Substitutions in a nanobody directed at a Taibaiella NTP transferase domain-containing protein

The surface covered by the nanobody consisted of an exposed loop and neighbouring strands of an NTP transferase domain-containing protein from Taibaiella. All structures and binding effects described here were computed estimates, and would need confirmation by experiment.

Target sequence: MTDPSCIGIVVCGGQSRRMGQDKSLMIYHELPQRYHLAAMLQSCCNKVLLSLNPVQEDNSAYPVLVDAAPYHYAGPAAALLTASAAFPGRDFLLLGCDYPLLDEQELHRFIKTLQQQTIAAAFYNEAAGLYEPLLAYYSAAAAHLLHAQYLEGQSSLQRLLHKVGADRYFPGHSDTIFSADNPDAARQARVLLAQRKKGGDLQ

Starting nanobody: EVQLVESGGGLVQAGGSLRLSCAASGSFSSNHKMGWYRQAPGKQRVVVASIRSNGNTYYSNSVKGRFTISRDNAKNTVYLQMNSLKPEDTAVYYCWLNEGEFDTYWGQGTQVTVSS

Backbone model:
């Protein structure tokens, strides 16, 4: 029906200090998280990249985009800014590595909510009253606006999503957006995954 | 455009050795990486080893110490020396080449079968 012309990006960069290791290489399923998410994106995007910060390496066959020098201090926005510069006029689907409970069914459901004129859309954390900027779709228009804001000293993806009135996606399972950003949270994510497998067996 | 041609697969008994070769032709930058993935029946394709243009190597934990990746820059060829082969090494082995954000080139695969 629709051709997924969107570029899929696994955001591997960011701070891993609280985890004590590269979060994108942790294994919650069969593969390191970055490869698990990349394989998931290949089912819905013709092109999939790994977005890395300059000190990270990747040893896989996946194409890699390293944060460009102008954006080294843009935080999470660096991935989108770098991608937009490398692929002008394209739309992007960003998946961060901190969400081990995201599955292909939930991602497919999110993608089905996107319309041709959608500027941006993101998973929405109702408890926090915030978007999840690294579980999100950014059109070329949204990326252009981010670049314009960046030239004026603003790099917040959260602020961008609010400014454009991004669509709020409410996941079918609220634990999908559980963030595994430290060792205790990673352990809790494994418990939640085990609970999902038991529930899935009953269905 | 880049073309990759693998050779060296086959049937071998456990404990044996094989050497895979992958010859790259065409136009690609001096800053590239090459390597091997393998795909066992019913499994996802997974990394085995890679080598960067500067000579840096990587090995997955399952093959570290048994497999050696090397390259011959004059021939644009990478080799995978596989020693102490085990039945779980049975797979189709795919050569690949990647230049940053550009799409990855793949070989057609070569079967390696390790019998007990």
């Amino acid at each position: 029906m629709t051709d997924p012309s969107c570029i899929g990006i696994v955001v591997c960069g960011g701070q891993s200090r609280r985890m004590g290791q590269d979060k994108s290489l942790m294994i919650y399923h069969e593969l390191p998280q970055r490869y698990h998410l990349a394989a998931m994106l290949q089912s819905c995007c013709n092109k999939v990249l790994l977005s890395l910060n300059p000190v990270q390496e990747d040893n896989s066959a996946y194409p890699v985009l390293v944060d460009a020098a102008p954006y080294h201090y843009a935080g999470p926005a660096a991935a989108l800014l770098t991608a937009s510069a490398a692929f002008p006029g394209r739309d992007f689907l960003l998946l961060g590595c901190d969400y081990p409970l995201l599955d292909e069914q939930e991602l497919h459901r999110f993608i089905k909510t996107l319309q041709q004129q959608t500027i941006a859309a993101a998973f929405y954390n109702e408890a926090a009253g915030l978007y999840e900027p690294l579980l999100a779709y950014y059109s070329a228009a949204a990326a252009h606006l981010l670049h314009a804001q960046y030239l004026e000293g603003q790099s917040s993806l959260q602020r961008l999503l609010h400014k454009v009135g991004a669509d709020r996606y409410f996941p079918g399972h609220s634990d999908t957006i559980f963030s595994a950003d430290n060792p205790d949270a990673a352990r809790q994510a494994r418990v939640l995954l085990a609970q999902r497998k038991k529930g899935g067996d009953l269905q | 455009e880049v073309q990759l041609v693998e050779s060296g697969g086959g049937l071998v008994q456990a404990g044996g050795s094989l050497r895979l070769s992958c010859a790259a032709s065409g136009s690609f930058s001096s800053n590239h990486k090459m390597g091997w993935y393998r795909q066992a029946p019913g499994k996802q394709r997974v990394v085995v080893a890679s080598i960067r243009s500067n000579g840096n190597t990587y090995y997955s934990n399952s093959v570290k110490g048994r497999f050696t990746i090397s390259r011959d820059n004059a021939k644009n060829t990478v080799y995978l020396q596989m020693n102490s082969l085990k039945p779980e090494d049975t797979a189709v082995y795919y050569c690949w080449l990647n230049e940053g954000e550009f799409d990855t080139y793949w070989g057609q695969g070569t079967q390696v079968t390790v019998s007990s």

Residues were numbered sequentially along each chain, without an antibody numbering scheme. Initially, binder K33, S50, R52 and Y58 met the target loop at D58 to S60, while Y37, W96, T104 and W106 gathered around target A61. In CDR3, G100, E101 and D103 reached target K47, V64, L65 and F87 between them. Each candidate was made from, and compared with, the best design so far, termed the reference.

1. With T104V, binding was predicted to be much poorer. In CDR3, T104 had rested against target A61 and hydrogen-bonded to its backbone, whereas the candidate could not be placed reliably on the target. Valine has nearly the shape of threonine but lacks its hydroxyl, which suggested that the polar group mattered here.

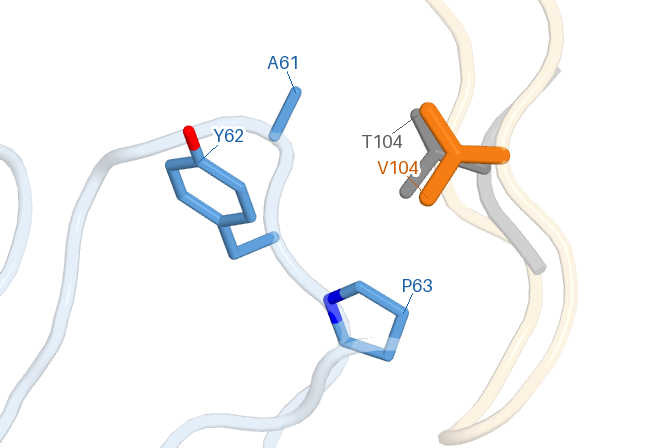
T104V beside target A61, Y62 and P63, with the old side chain in gray, the new one in orange and target residues in blue. These views use one predicted model apiece and draw its polar contacts as dashes; some don't hold up in repeat predictions, and the text doesn't count them.

2. The binder bearing S50H+W96Y was expected to engage the target less tightly than the reference. S50 in CDR2 had hydrogen-bonded to the backbone of target N59, and W96 in CDR3 had lain against target S60 and A61. No dependable binding geometry emerged. Histidine may have crowded the loop, or tyrosine may have covered it less fully than tryptophan.

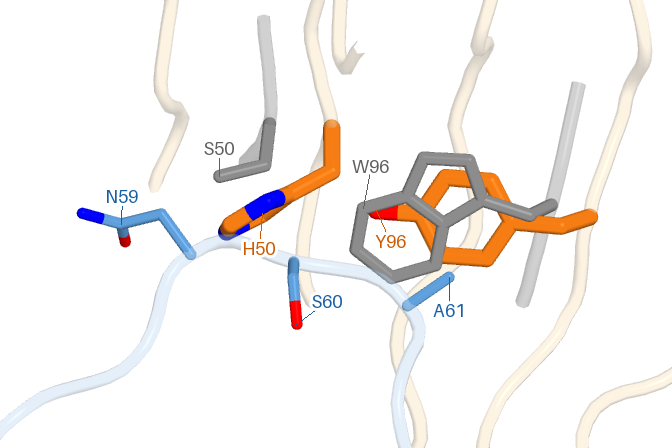
S50H+W96Y near target N59, S60 and A61.

3. In silico, E99D raised affinity, and this candidate became the reference. Neither residue at this CDR3 position touched the target consistently. However, binder F102 gained a backbone hydrogen bond to target K47 and nonpolar contact with L49 and L65. Lost were the backbone bonds from binder G100 to target V64 and from E101 to K47, and the salt bridge from K33 to target D58. The shorter side chain probably acted indirectly, resettling CDR3 so that the phenyl ring met a hydrophobic patch.

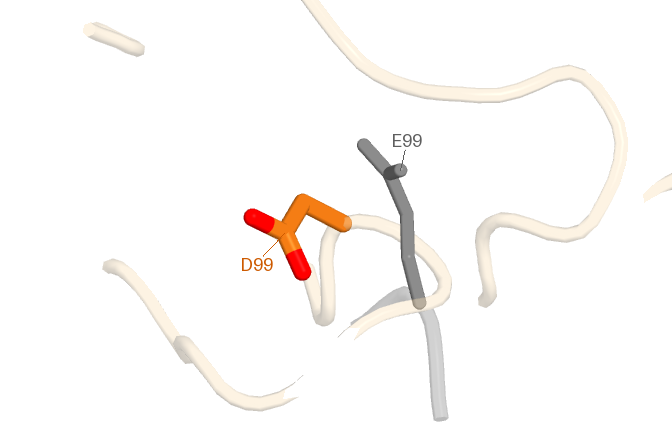
E99D, with no target residue close enough to be drawn.

4. When the binder carried R52K, its predicted affinity held roughly steady, and the reference was retained. R52 in CDR2 had hydrogen-bonded to the backbone of target D58, while lysine only grazed E57, D58 and N59. That bond therefore seemed dispensable, perhaps because a positive charge remained near the acidic residues.

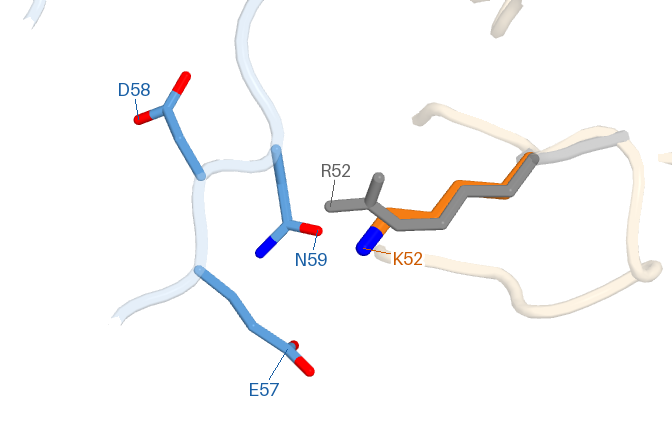
R52K beside target E57, D58 and N59.

5. The effect of K33N+T104M was a large fall in computed affinity. K33 in CDR1 had bonded to the backbone of target D58 and S60, and T104 to that of A61, but the candidate's position was uncertain. Asparagine lacks the reach and charge of lysine, and methionine has no hydroxyl, so either could have been responsible.

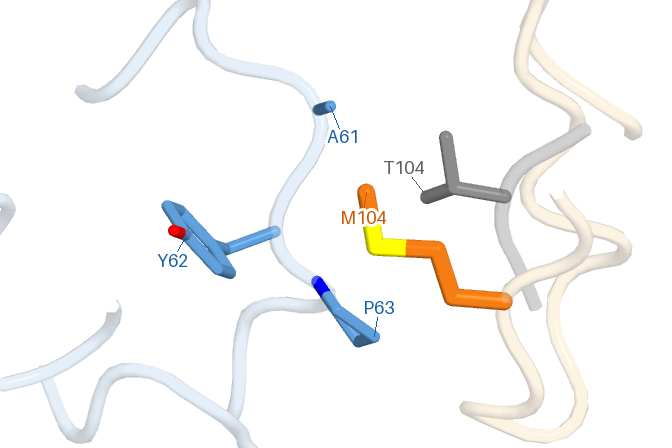
T104M near target A61, Y62 and P63.

6. With K33T+F102Y, binding was likely to be far weaker. The reference had used K33 to hold the target loop's backbone and F102 to cover target L49, L65 and F87; the candidate found no well-defined orientation. Threonine was plausibly too short, and tyrosine may have brought a hydroxyl into nonpolar surroundings, although the effects were not separated.

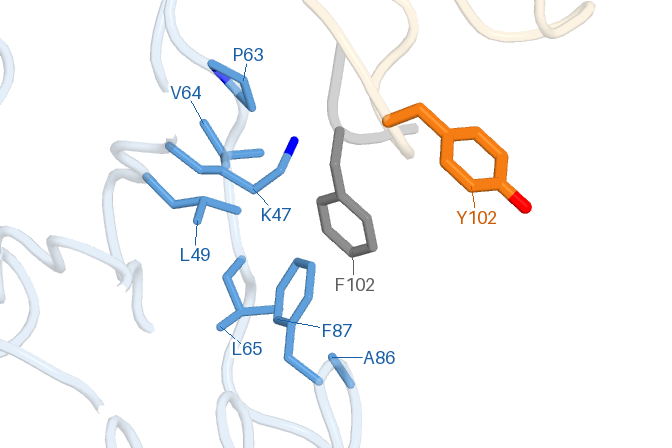
F102Y, laid onto the earlier design's pose, among target K47, L49, L65 and F87.

7. The candidate bearing S50V+F102T was modelled as binding less tightly than the reference. Valine touched target N59 but could not reproduce serine's hydrogen bond to its backbone. T102 kept contact with target F87, while losing L49, L65 and the backbone bond to K47. Both losses offered plausible explanations.

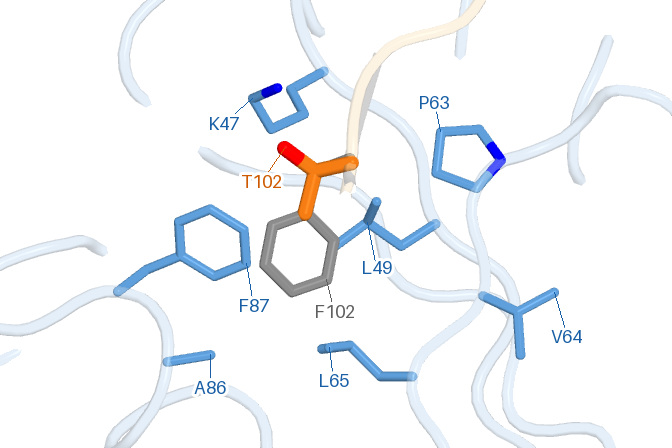
F102T near target K47, L49, L65 and F87.

8. In the calculations, K33Y+S50L+F102S+T104L lowered affinity sharply, leaving no credible arrangement of the complex. The substitutions removed side chains that had bonded to the target backbone between D58 and A61, along with the ring that had covered L49, L65 and F87. No single one could be blamed.

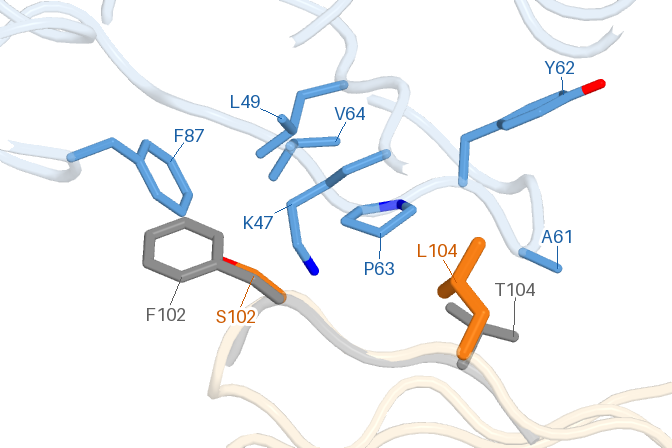
F102S+T104L, laid onto the earlier design's pose, near target K47, L49, A61 and F87.

9. When the binder carried F102M, its expected affinity fell steeply. Methionine still reached target L65 and F87, but contact with L49 and the backbone bond to K47 disappeared. As the only substitution, it indicated that hydrophobicity was insufficient here; a flat, rigid ring probably filled the patch and steadied CDR3 better than a flexible chain.

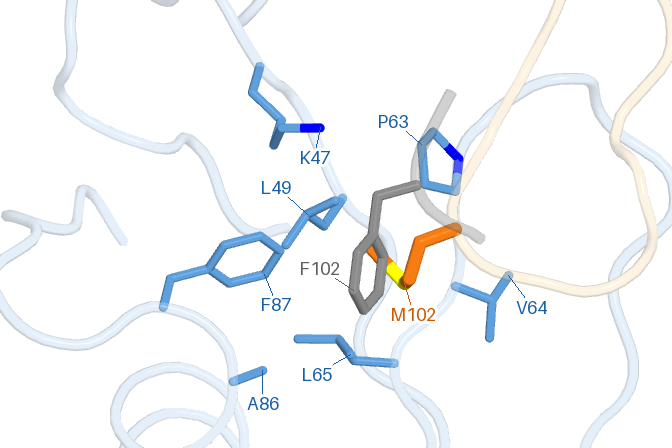
F102M among target K47, L49, L65 and F87.

10. The result of F102L+D103F was a marked drop in predicted affinity, with no trustworthy placement of the binder. Besides exchanging the ring that had lain on target L49, L65 and F87, the candidate lost the carboxylate through which D103 had paired with target K47. A phenyl group one position along evidently did not compensate.

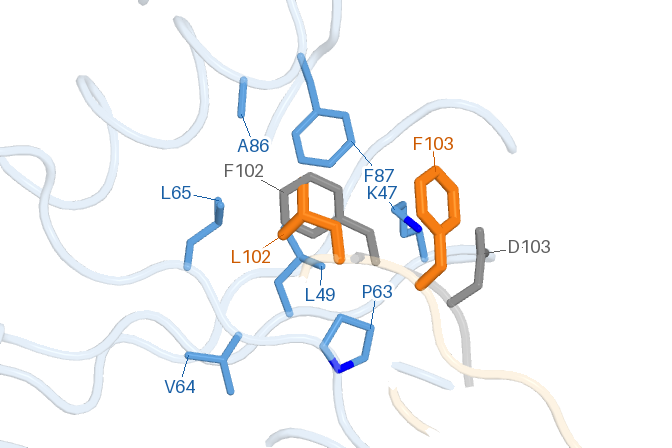
F102L+D103F near target K47, L49, L65 and F87.

11. With F102V alone, binding was expected to be much poorer, and how the candidate sat on the target remained unresolved. Short, branched valine presumably could not span target L49, L65 and F87 as phenylalanine had.

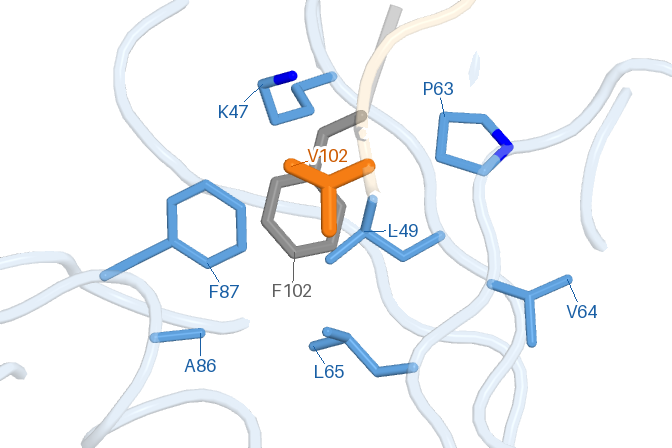
F102V near target L49, L65 and F87.

12. The binder bearing F102L+D103S was predicted to hold the target far less tightly than the reference. Leucine retained target L65 and F87 but lost L49 and the backbone bond to K47, while serine made no lasting contact in place of the salt bridge to K47. Binder K33 regained its salt bridge with target D58, apparently too little to offset these losses.

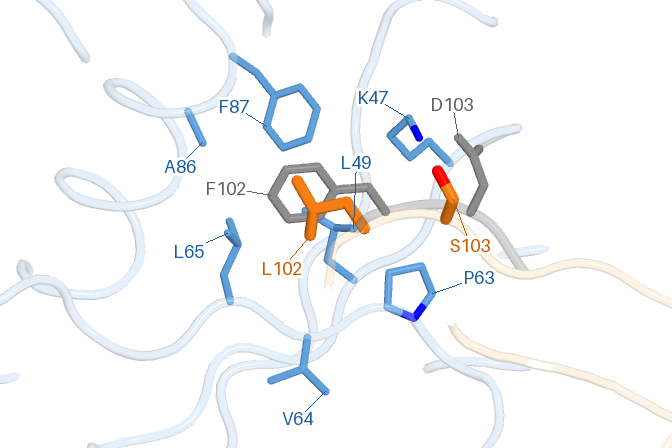
F102L+D103S beside target K47, L49, L65 and F87.

13. In silico, K33R+S50H+R52G+N98G reduced affinity greatly, and the complex could not be modelled with confidence. K33, S50 and R52 had bonded to the backbone of target D58 to S60, whereas N98 in CDR3 had only brushed A61 to P63. Bulkier residues may have disturbed those bonds, and the glycines may have loosened the binder's loops.

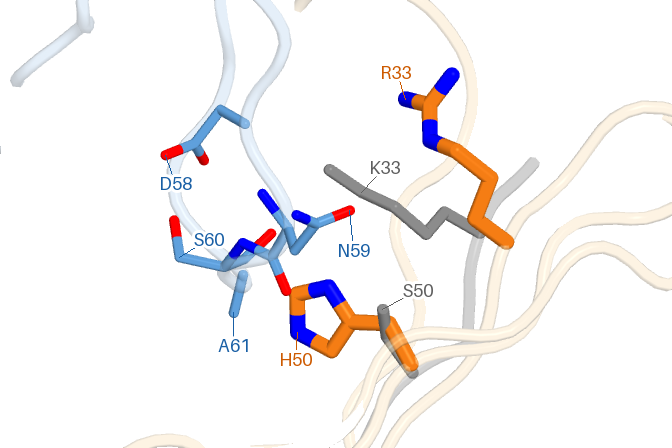
K33R+S50H, laid onto the earlier design's pose, near target D58, N59, S60 and A61.

14. When the binder carried N31I+H32K+N98T+D103E, its computed affinity rose, and it became the reference. CDR1 positions 31 and 32 made no steady contact before or after. T98 settled against target A61, which asparagine had only skimmed, and E103 preserved the salt bridge with K47. Binder K33 and R52 exchanged their bonds to the backbone of target D58 for salt bridges with D58 and E57, respectively. K33 also bonded to the backbone of target Y62, while F102 lost contact with L49. Closer packing and better charge pairing may have helped, but no substitution was isolated.

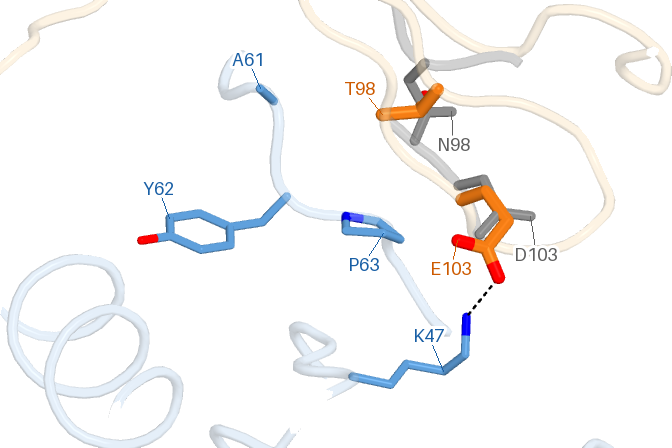
N98T+D103E near target K47, A61, Y62 and P63.

15. The effect of S50I+T98D+E103V+T104A was a severe loss of predicted affinity, without a reliable binding mode. The hydroxyls that had bonded to the backbone of target N59 and A61 were removed, as was the charge paired with K47. Aspartate also put a carboxylate where T98 had met A61. Any of these could have contributed.

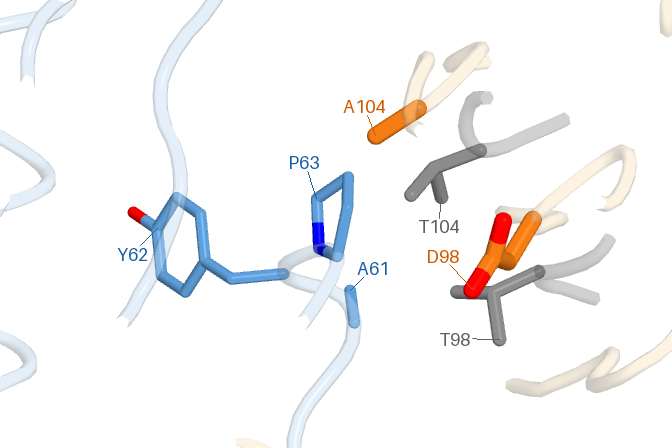
T98D+T104A near target A61, Y62 and P63.

16. With R52V+T104N, binding was likely to be much poorer. Valine lost arginine's salt bridge with target E57 and made no persistent contact. Asparagine still hydrogen-bonded to the backbone of target A61, but leaned on P63 instead of A61. Keeping that bond was thus not enough, whether the cost lay in the missing charge or the altered fit.

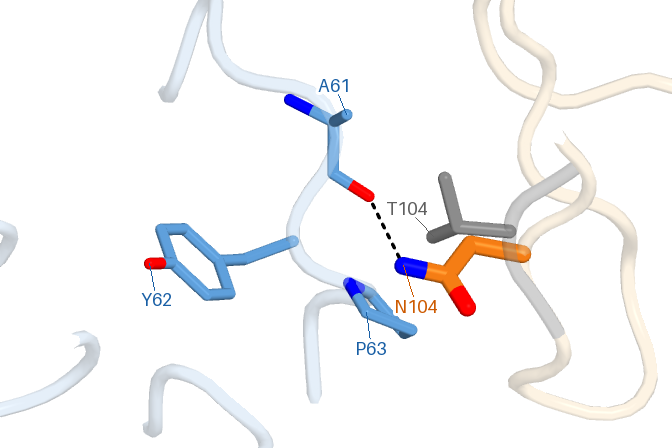
T104N beside target A61, Y62 and P63.

17. The candidate bearing Y58N+T98H was expected to engage the target far more weakly than the reference. Both new residues kept the old packing and added hydrogen bonds, N58 in CDR2 to target N59 and H98 to the backbone of A61. Binder R52 regained the backbone of target D58, and F102 regained L49. However, K33 and R52 lost their salt bridges with target D58 and E57, and K33 lost its bond to Y62. The added bonds may have come at the expense of the charge pairs.

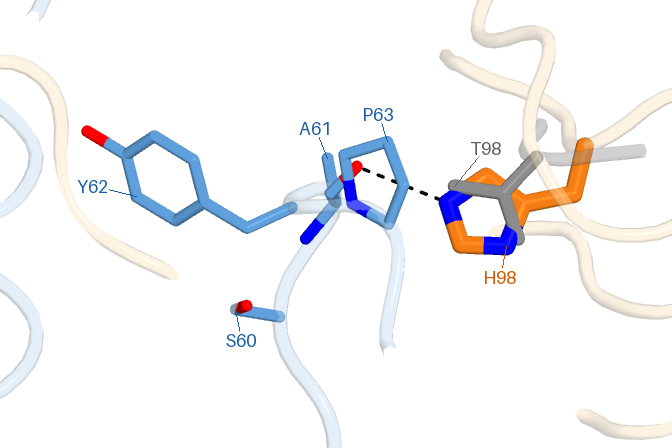
T98H beside target S60, A61, Y62 and P63.

18. In the calculations, S29G+S50T raised affinity, and the candidate replaced the reference. Position 29 in CDR1 had no steady contact in either form. T50 kept the hydrogen bond to the backbone of target N59 and also packed against that residue. Threonine's extra methyl group offered a plausible explanation, although an indirect effect of glycine could not be excluded.

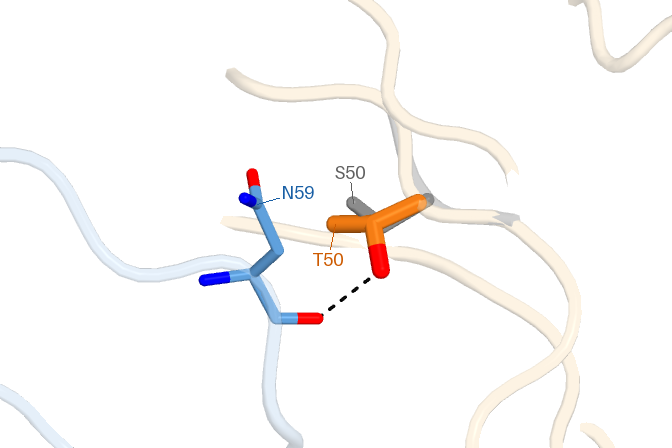
S50T beside target N59.

The best design overall carried S29G+N31I+H32K+S50T+N98T+E99D+D103E. It was predicted to bind far better than the starting nanobody, with a confidently modelled interface.

Final nanobody: EVQLVESGGGLVQAGGSLRLSCAASGSFGSIKKMGWYRQAPGKQRVVVATIRSNGNTYYSNSVKGRFTISRDNAKNTVYLQMNSLKPEDTAVYYCWLTDGEFETYWGQGTQVTVSS

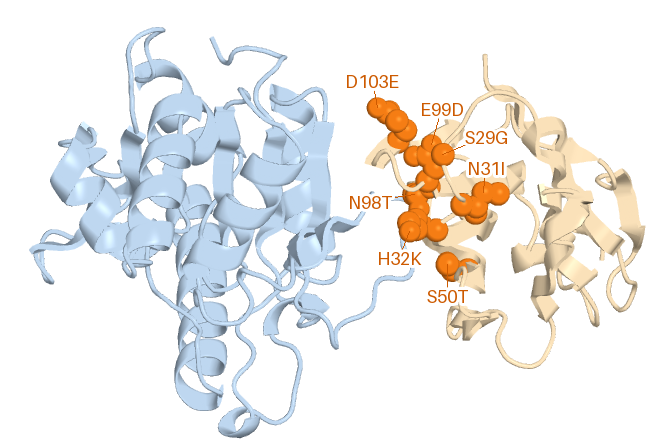
The whole final complex, with the target in pale blue, the binder in pale orange and side chains that differ from the start as orange spheres.

For this target, the predictions favored phenylalanine at binder position 102, which finally lay against target V64, L65, A86 and F87 and bonded through its backbone to K47. An acidic residue at 103 paired with K47, and aspartate at 99 helped without steady contact. Along the target loop, they favored small hydroxyl-bearing residues at binder positions 50 and 104, bonding to the backbone of N59 and A61, and positive charges at 33 and 52, facing D58 and E57. Binder Y58 covered target N59, while Y37, W96, T98 and W106 surrounded A61, although these residues were never varied individually. The clearest changes to avoid were methionine or valine at 102 and valine at 104. On weaker evidence from combined substitutions, the predictions also argued against bulky or purely nonpolar residues at 50, against removing the charges at 33, 52 or 103, and against adding hydrogen bonds at the cost of existing salt bridges.